A tyrosine on a strand, flanked by a methionine from a helix and a proline from a loop, marks this site on a bacterial metal-sulfur cluster assembly factor. The binder is a helical miniprotein of 78 residues. All structures and outcomes here come from calculation, not from experiment.

Target: MPMNEEQIMTALEEVIDPEIGINIVDLGLVYGIEDKGNGNVVVEMTLTIPECPLVDQIVADVKKAAESVEEIEQAEVKLVFEPKWTPALISDDAREQIRARQMSAT

Starting binder: VEELLERFIEFLLERARASGGSRARYTRYFAEAYNRLQEIRPSLSDEEFREFVELFARRVSSRRIREMFYRIAEALLQ

Backbone model:
């Protein structure tokens, strides 16, 4: 049944970028999920900036979230920086959360 | 200039077909398209850029991809 990607994507919605406070799926950081077979997957993702100081934390959170899916035995995180991330990838829902935060802070 | 834009359109159409059915691949494609449009943006007037986007939009069969391109165009015209 080829529905593993959606289960993994849903789990990844729980992973928060600690710099921005928005989940990595809504930020548009997830570029691919590769099924390697036998419960092994590779999560291909990028960062909002290439020199993110919290990269190890984000990678660990992504691995843990993907492995929380019952069919997954092991997840590997592959960091890529092409194509370059753009703020235009941020979902409408996430943009609204950011706006609400900015308005409440003023 | 027109020949280069046609090759650019064909590249984008090919990549769009490869992204089908996957949220992650769609996201990757969006980033690719944005970066490539950003590369050509300085070479075009606002009207030329809008025309280019319309040429692509007419050739793409996916409403989702077409709407994506309009959002990219809006972002790059600011």
């Amino acid at each position: 049944m080829p529905m593993n990607e959606e289960q993994i994507m849903t789990a990844l919605e729980e992973v928060i970028d600690p710099e921005i406070g928005i989940n990595i799926v809504d930020l548009g950081l997830v570029y691919g999920i590769e099924d390697k077979g036998n419960g092994n997957v590779v999560v291909e993702m990028t960062l909002t900036i290439p020199e993110c100081p919290l990269v190890d934390q984000i990678v660990a959170d992504v691995k843990k979230a993907a492995e929380s899916v019952e069919e997954i035995e092991q997840a590997e995180v592959k960091l890529v920086f092409e194509p370059k991330w753009t703020p235009a990838l941020i979902s409408d829902d996430a943009r609204e959360q950011i706006r609400a935060r900015q308005m409440s802070a003023t | 200039v027109e020949e280069l834009l046609e090759r650019f359109i064909e590249f984008l159409l090919e990549r769009a077909r490869a992204s089908g059915g996957s949220r992650a691949r769609y996201t990757r494609y969006f980033a690719e398209a944005y970066n490539r449009l950003q590369e050509i943006r300085p070479s075009l007037s606002d009207e030329e850029f809008r025309e280019f986007v319309e040429l692509f939009a007419r050739r793409v069969s996916s409403r989702r991809i077409r709407e994506m391109f309009y959002r990219i165009a809006e972002a790059l015209l600011q």

The binder's second helix lies across that tyrosine, the target's Y31. Each trial makes substitutions in the best binder so far, the incumbent, and is compared with it.

Trial 1. What does A to G at position 24 do?

Prediction: It is expected to hurt. The binder's A24 nestles against target M9, V30, Y31 and G32, which glycine only grazes. Although binder T27 picks up target L89, losing the methyl group probably leaves a gap and loosens the helix.

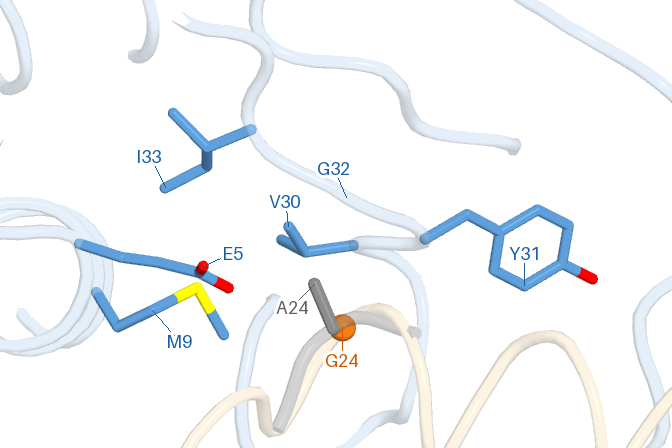
A to G at position 24 near target M9, V30, Y31 and G32, with the old side chain gray, the new orange and the target blue. Throughout, dashed lines are the polar contacts of just the one model drawn; the text goes by what most predictions agree on, which may be fewer bonds.

Trial 2. How do R to Y at position 25, R to M at 28 and N to L at 35 fare?

Prediction: The calculation strongly disfavors them and finds no reliable placement for the binder. In the incumbent, R25 brushes target Y31, R28 rests on Y31 and P83, and N35 hydrogen-bonds to the backbone of target K84. Leucine's side chain cannot make that bond, but the blame cannot be apportioned.

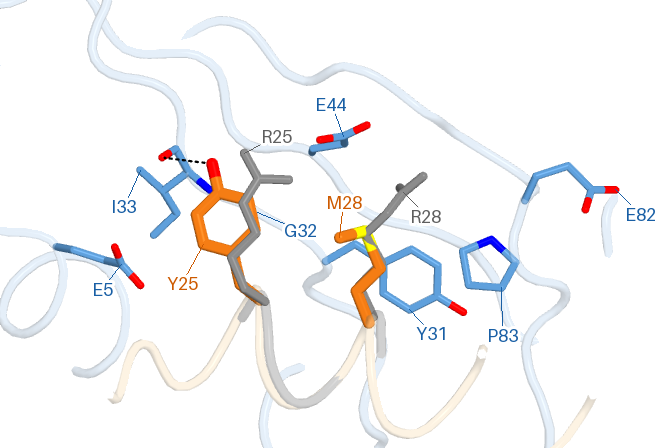
R to Y at position 25 and R to M at 28, near target Y31, E44 and P83.

Trial 3. What about S to R at position 22, A to V at 31 and E to V at 32?

Prediction: These are expected to hurt badly, leaving the binding mode uncertain. Binder S22 normally hydrogen-bonds to target E5, A31 sits against target Y31, P83 and L89, and E32 leans on P83. Branched valines may crowd this surface and suit a helix poorly, though the arginine could also contribute.

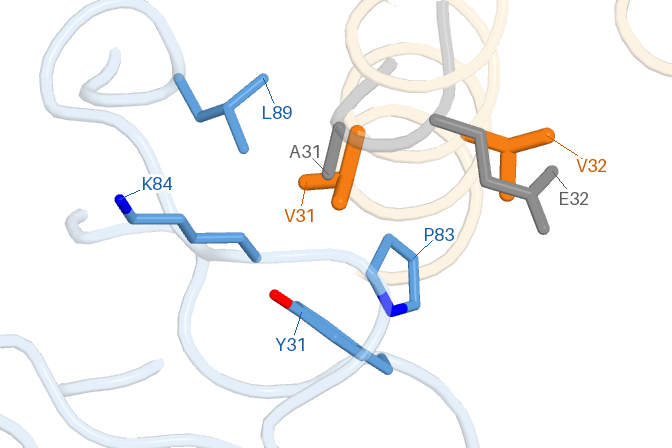
A to V at position 31 and E to V at 32, near target Y31, P83 and L89.

Trial 4. What follows from R to K at position 23, A to F at 24 and N to G at 35?

Prediction: The set is heavily disfavored, and no convincing complex forms. Binder R23 makes salt bridges with target E6 and E13 and lies along M9. Lysine keeps the charge with less reach, phenylalanine may overfill alanine's niche, and glycine removes the side chain that bonds to target K84. Any could be responsible.

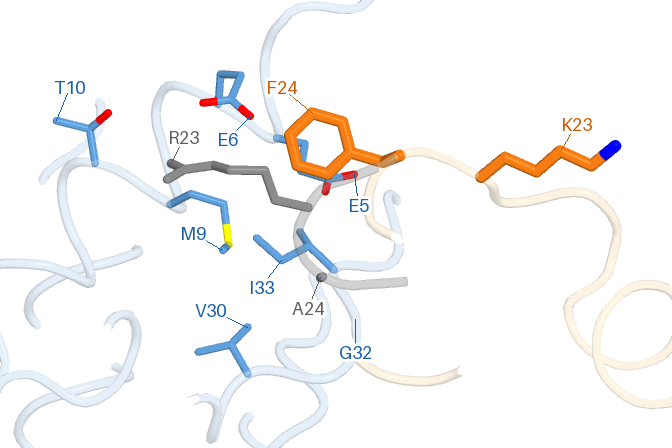
A to F at position 24 and R to K at 23, laid onto the incumbent's pose near target E6, M9 and V30.

Trial 5. What if R to F at position 23 accompanies A to G at 24?

Prediction: The pair is expected to hurt greatly, with no dependable docking. The glycine alone did less damage, which points to phenylalanine for the rest, probably because it cannot pair with target E6 and E13.

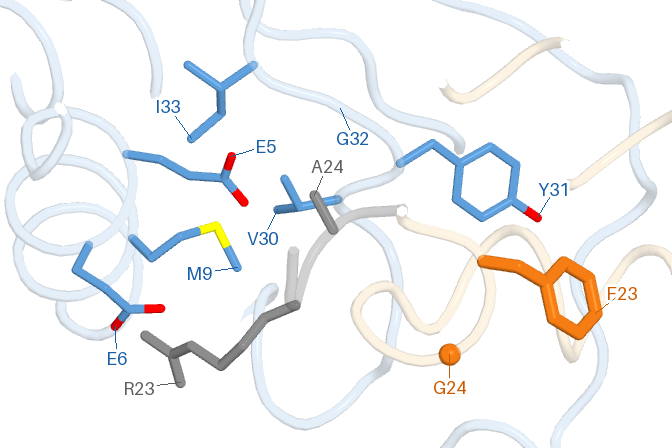
A to G at position 24 and R to F at 23, laid onto the incumbent's pose near target E6, M9 and Y31.

Trial 6. How does Y to T at position 34 compare?

Prediction: The calculation is indifferent, and the incumbent stays. The binder's tyrosine touches target T86 and A88, while threonine keeps only T86. The ring appears dispensable.

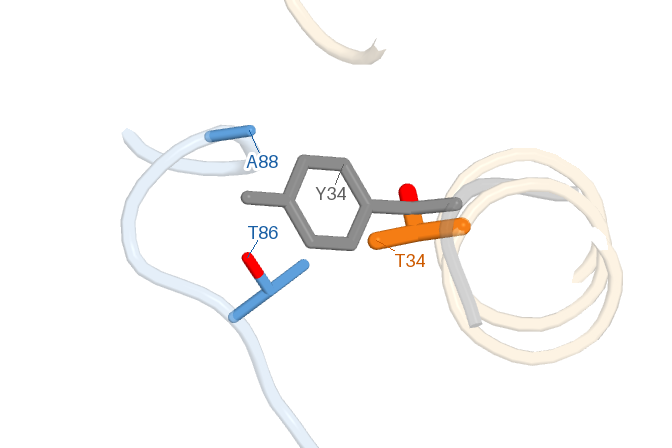
Y to T at position 34, near target T86 and A88.

Trial 7. What happens with A to I at position 31?

Prediction: This single substitution is strongly disfavored, and the binder loses its well-defined position. Alanine fits against target Y31, P83 and L89, where there is probably too little room for isoleucine. Crowding would also fit the valine in trial 3.

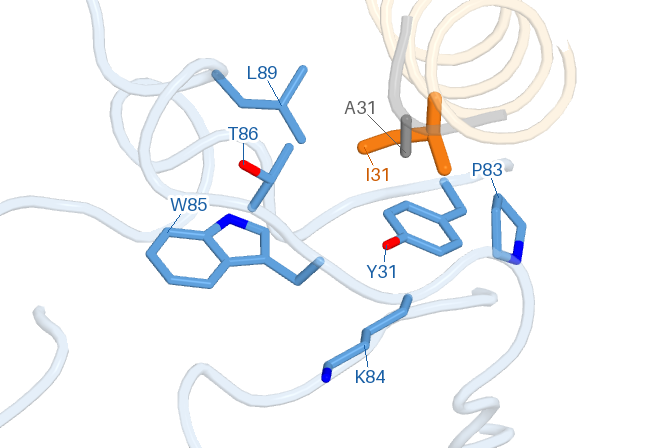
A to I at position 31, near target Y31, P83 and L89.

Trial 8. How do A to E at position 24, R to N at 28 and E to M at 32 perform?

Prediction: A large setback is expected, with no trustworthy pose. Glutamate brings bulk and charge to the mostly nonpolar niche by target M9 and V30. Asparagine may fall short of target Y31, and methionine alters the contact with P83. Their effects are not separated.

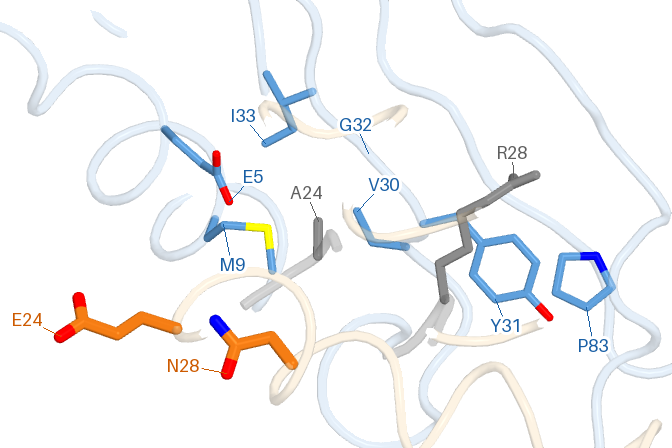
A to E at position 24 and R to N at 28, laid onto the incumbent's pose near target M9, Y31 and P83.

Trial 9. What comes of R to N at position 23, R to Q at 25 and Y to L at 34?

Prediction: The calculation disfavors them by a wide margin and cannot settle the binder's placement. Binder R25 only skims the target and Y34 has proved replaceable, so the loss of R23's salt bridges to target E6 and E13 is the leading suspect.

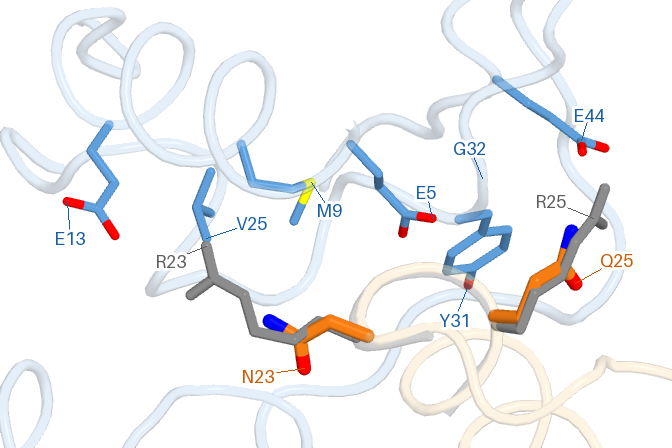
R to N at position 23 and R to Q at 25, near target M9, E13 and Y31.

Trial 10. What about F to Y at position 8, Y to S at 34 and Q to E at 38?

Prediction: They are expected to help, and this becomes the incumbent. Binder position 8 stays clear of the target. Serine gives up target A88 and only grazes T86, while E38 comes within reach of T86 and the oppositely charged K84. Binder N35 also gains target P83, and binder R71 hydrogen-bonds to the backbone of target I90. The binder may seat better, but no one substitution can claim the credit.

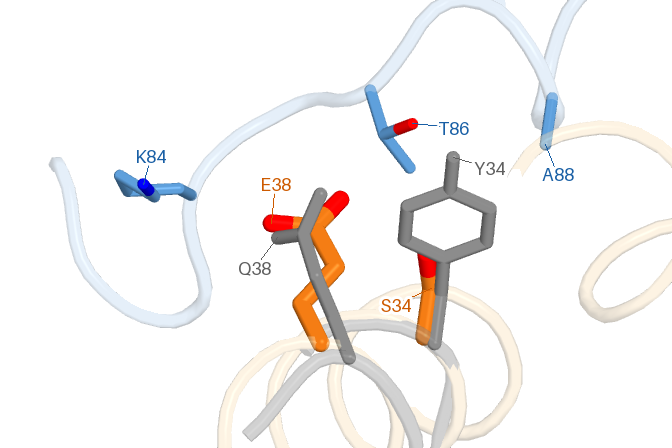
Y to S at position 34 and Q to E at 38, near target K84, T86 and A88.

Trial 11. What does E to R at position 32 do?

Prediction: Little change is expected, so it is not kept. Both side chains lean on target P83, although binder N35 loses its own contact there. The proline probably meets the side chain's carbon stem, making the charge at its tip unimportant.

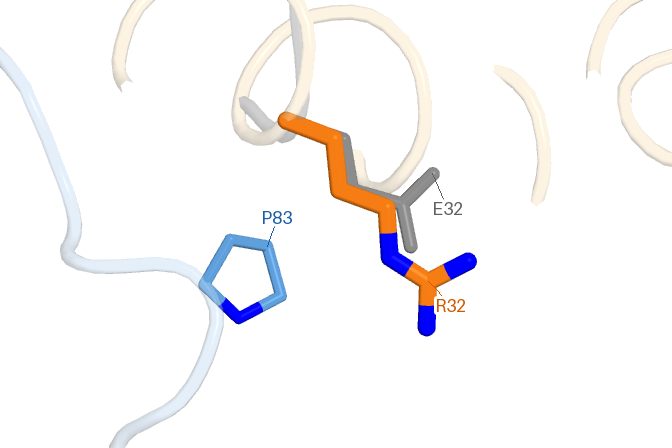
E to R at position 32, beside target P83.

Trial 12. How do S to E at position 22, R to F at 23 and A to L at 31 fare?

Prediction: They are sharply disfavored, and no credible pose remains. Glutamate puts a like charge where serine bonded to target E5, phenylalanine forfeits the salt bridges to E6 and E13, and leucine adds bulk against target Y31 and P83. Each is a plausible cause.

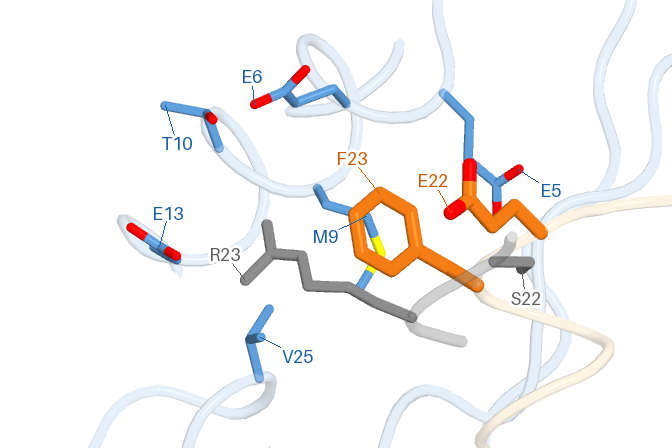
R to F at position 23 and S to E at 22, near target E5, E6 and E13.

Trial 13. What follows from Y to S at position 26 and T to N at 27?

Prediction: The calculation favors the pair, and both are carried forward. Binder position 26 has no lasting target contact before or after. N27 keeps threonine's contacts with target G28 and L89 but drops Y31. Binder S34 settles onto target T86, while binder A31 leaves L89. These shifts do not clearly explain the gain.

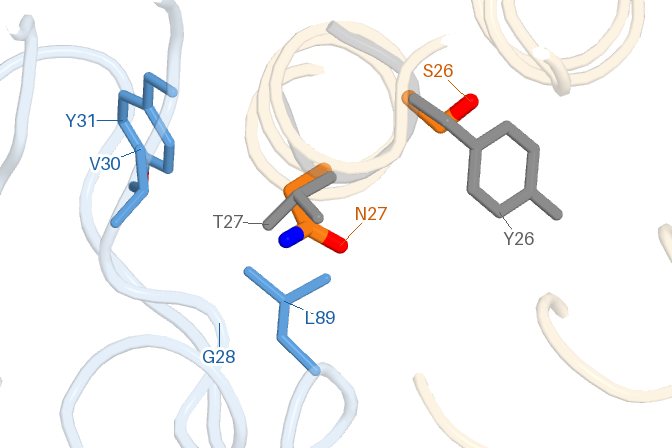
T to N at position 27 and Y to S at 26, near target G28, Y31 and L89.

Trial 14. How does D to E at position 46 compare?

Prediction: It is expected to help and joins the incumbent. Neither residue, in the binder's third helix, holds a target contact, so the interface offers no explanation. Glutamate's greater preference for helices is one possibility.

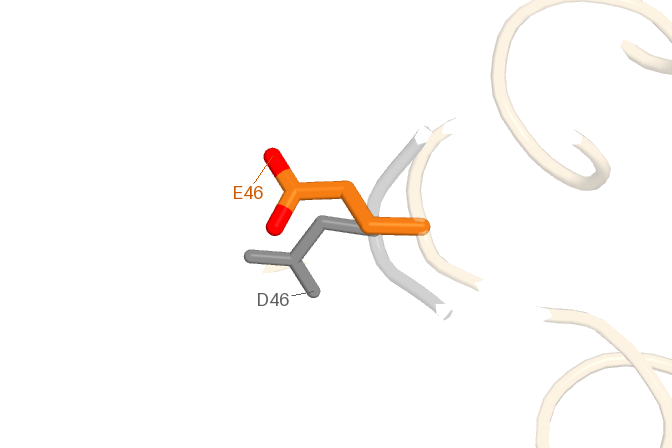
D to E at position 46, with no target residue close enough to be drawn.

Trial 15. What happens with A to V at position 75?

Prediction: It comes out about even and is not adopted. In the binder's fourth helix, alanine touches target P87, and valine reaches A88 as well. The extra bulk seems to fit without adding anything.

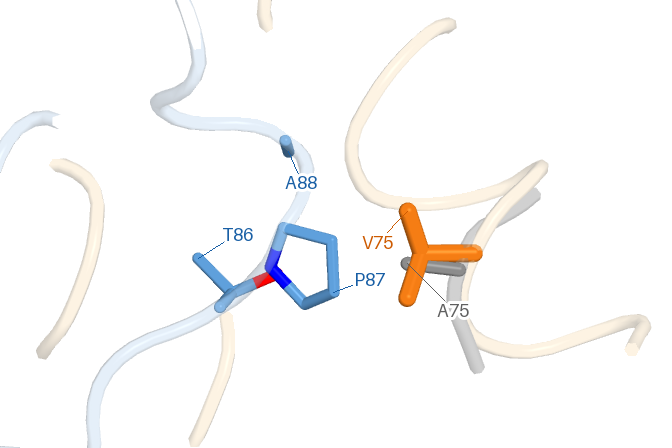
A to V at position 75, near target P87 and A88.

Trial 16. What about E to R at each of positions 6, 51 and 67?

Prediction: No real difference is expected, and the incumbent stands. Binder positions 6 and 51 remain away from the target. R67 gains a salt bridge to target D92, and binder R71 now touches target R95. Repulsion between those last two may offset the new bridge.

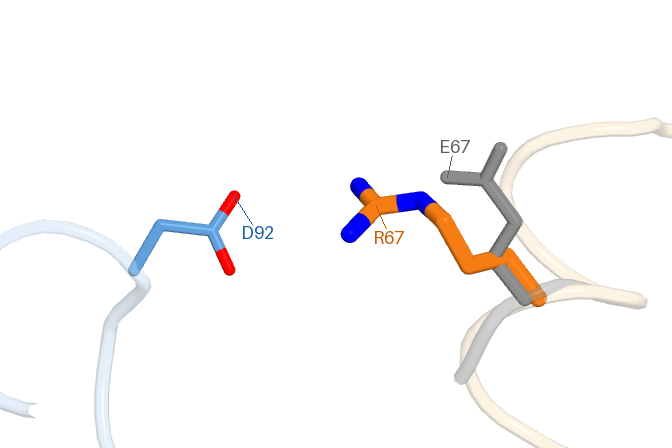
E to R at position 67, beside target D92.

The best design carries the substitutions of trials 10, 13 and 14. The calculation favors it greatly over the start and models its interface with confidence.

Final binder: VEELLERYIEFLLERARASGGSRARSNRYFAEASNRLEEIRPSLSEEEFREFVELFARRVSSRRIREMFYRIAEALLQ

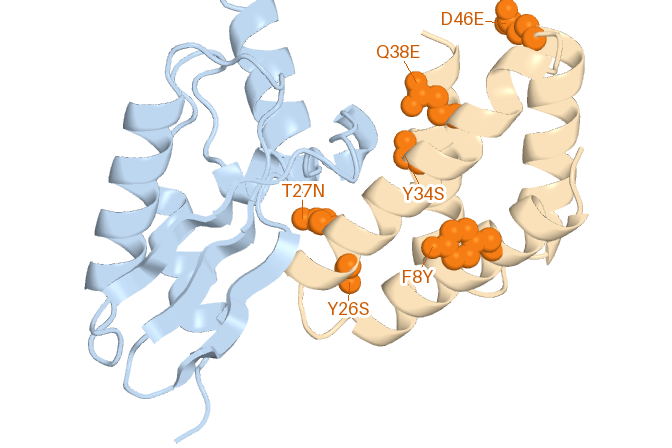
The final complex, with the target pale blue, the binder pale orange and the side chains that differ from the start as orange spheres.

For this target, the predictions favor a helix with small residues at its closest points: alanine at binder position 24, against target M9, V30, Y31 and G32, and alanine at 31, against Y31 and P83. Arginine is favored at 23, pairing with target E6 and E13.

The final model adds polar support, though these residues are not tested singly. Binder S22 bonds to target E5, R28 pairs with E44 and bonds to the E82 backbone, and N35 and E38 engage the backbone and charge of K84. From the fourth helix, R71 pairs with target D92, while I72 and A75 cover A88 and P87. Binder positions 32, 34 and 75 tolerate some variation.

The predictions argue against glycine at 24, added bulk at 31 and removing the arginine at 23. Large or charged residues at 24 also look risky, although they appear only alongside other substitutions.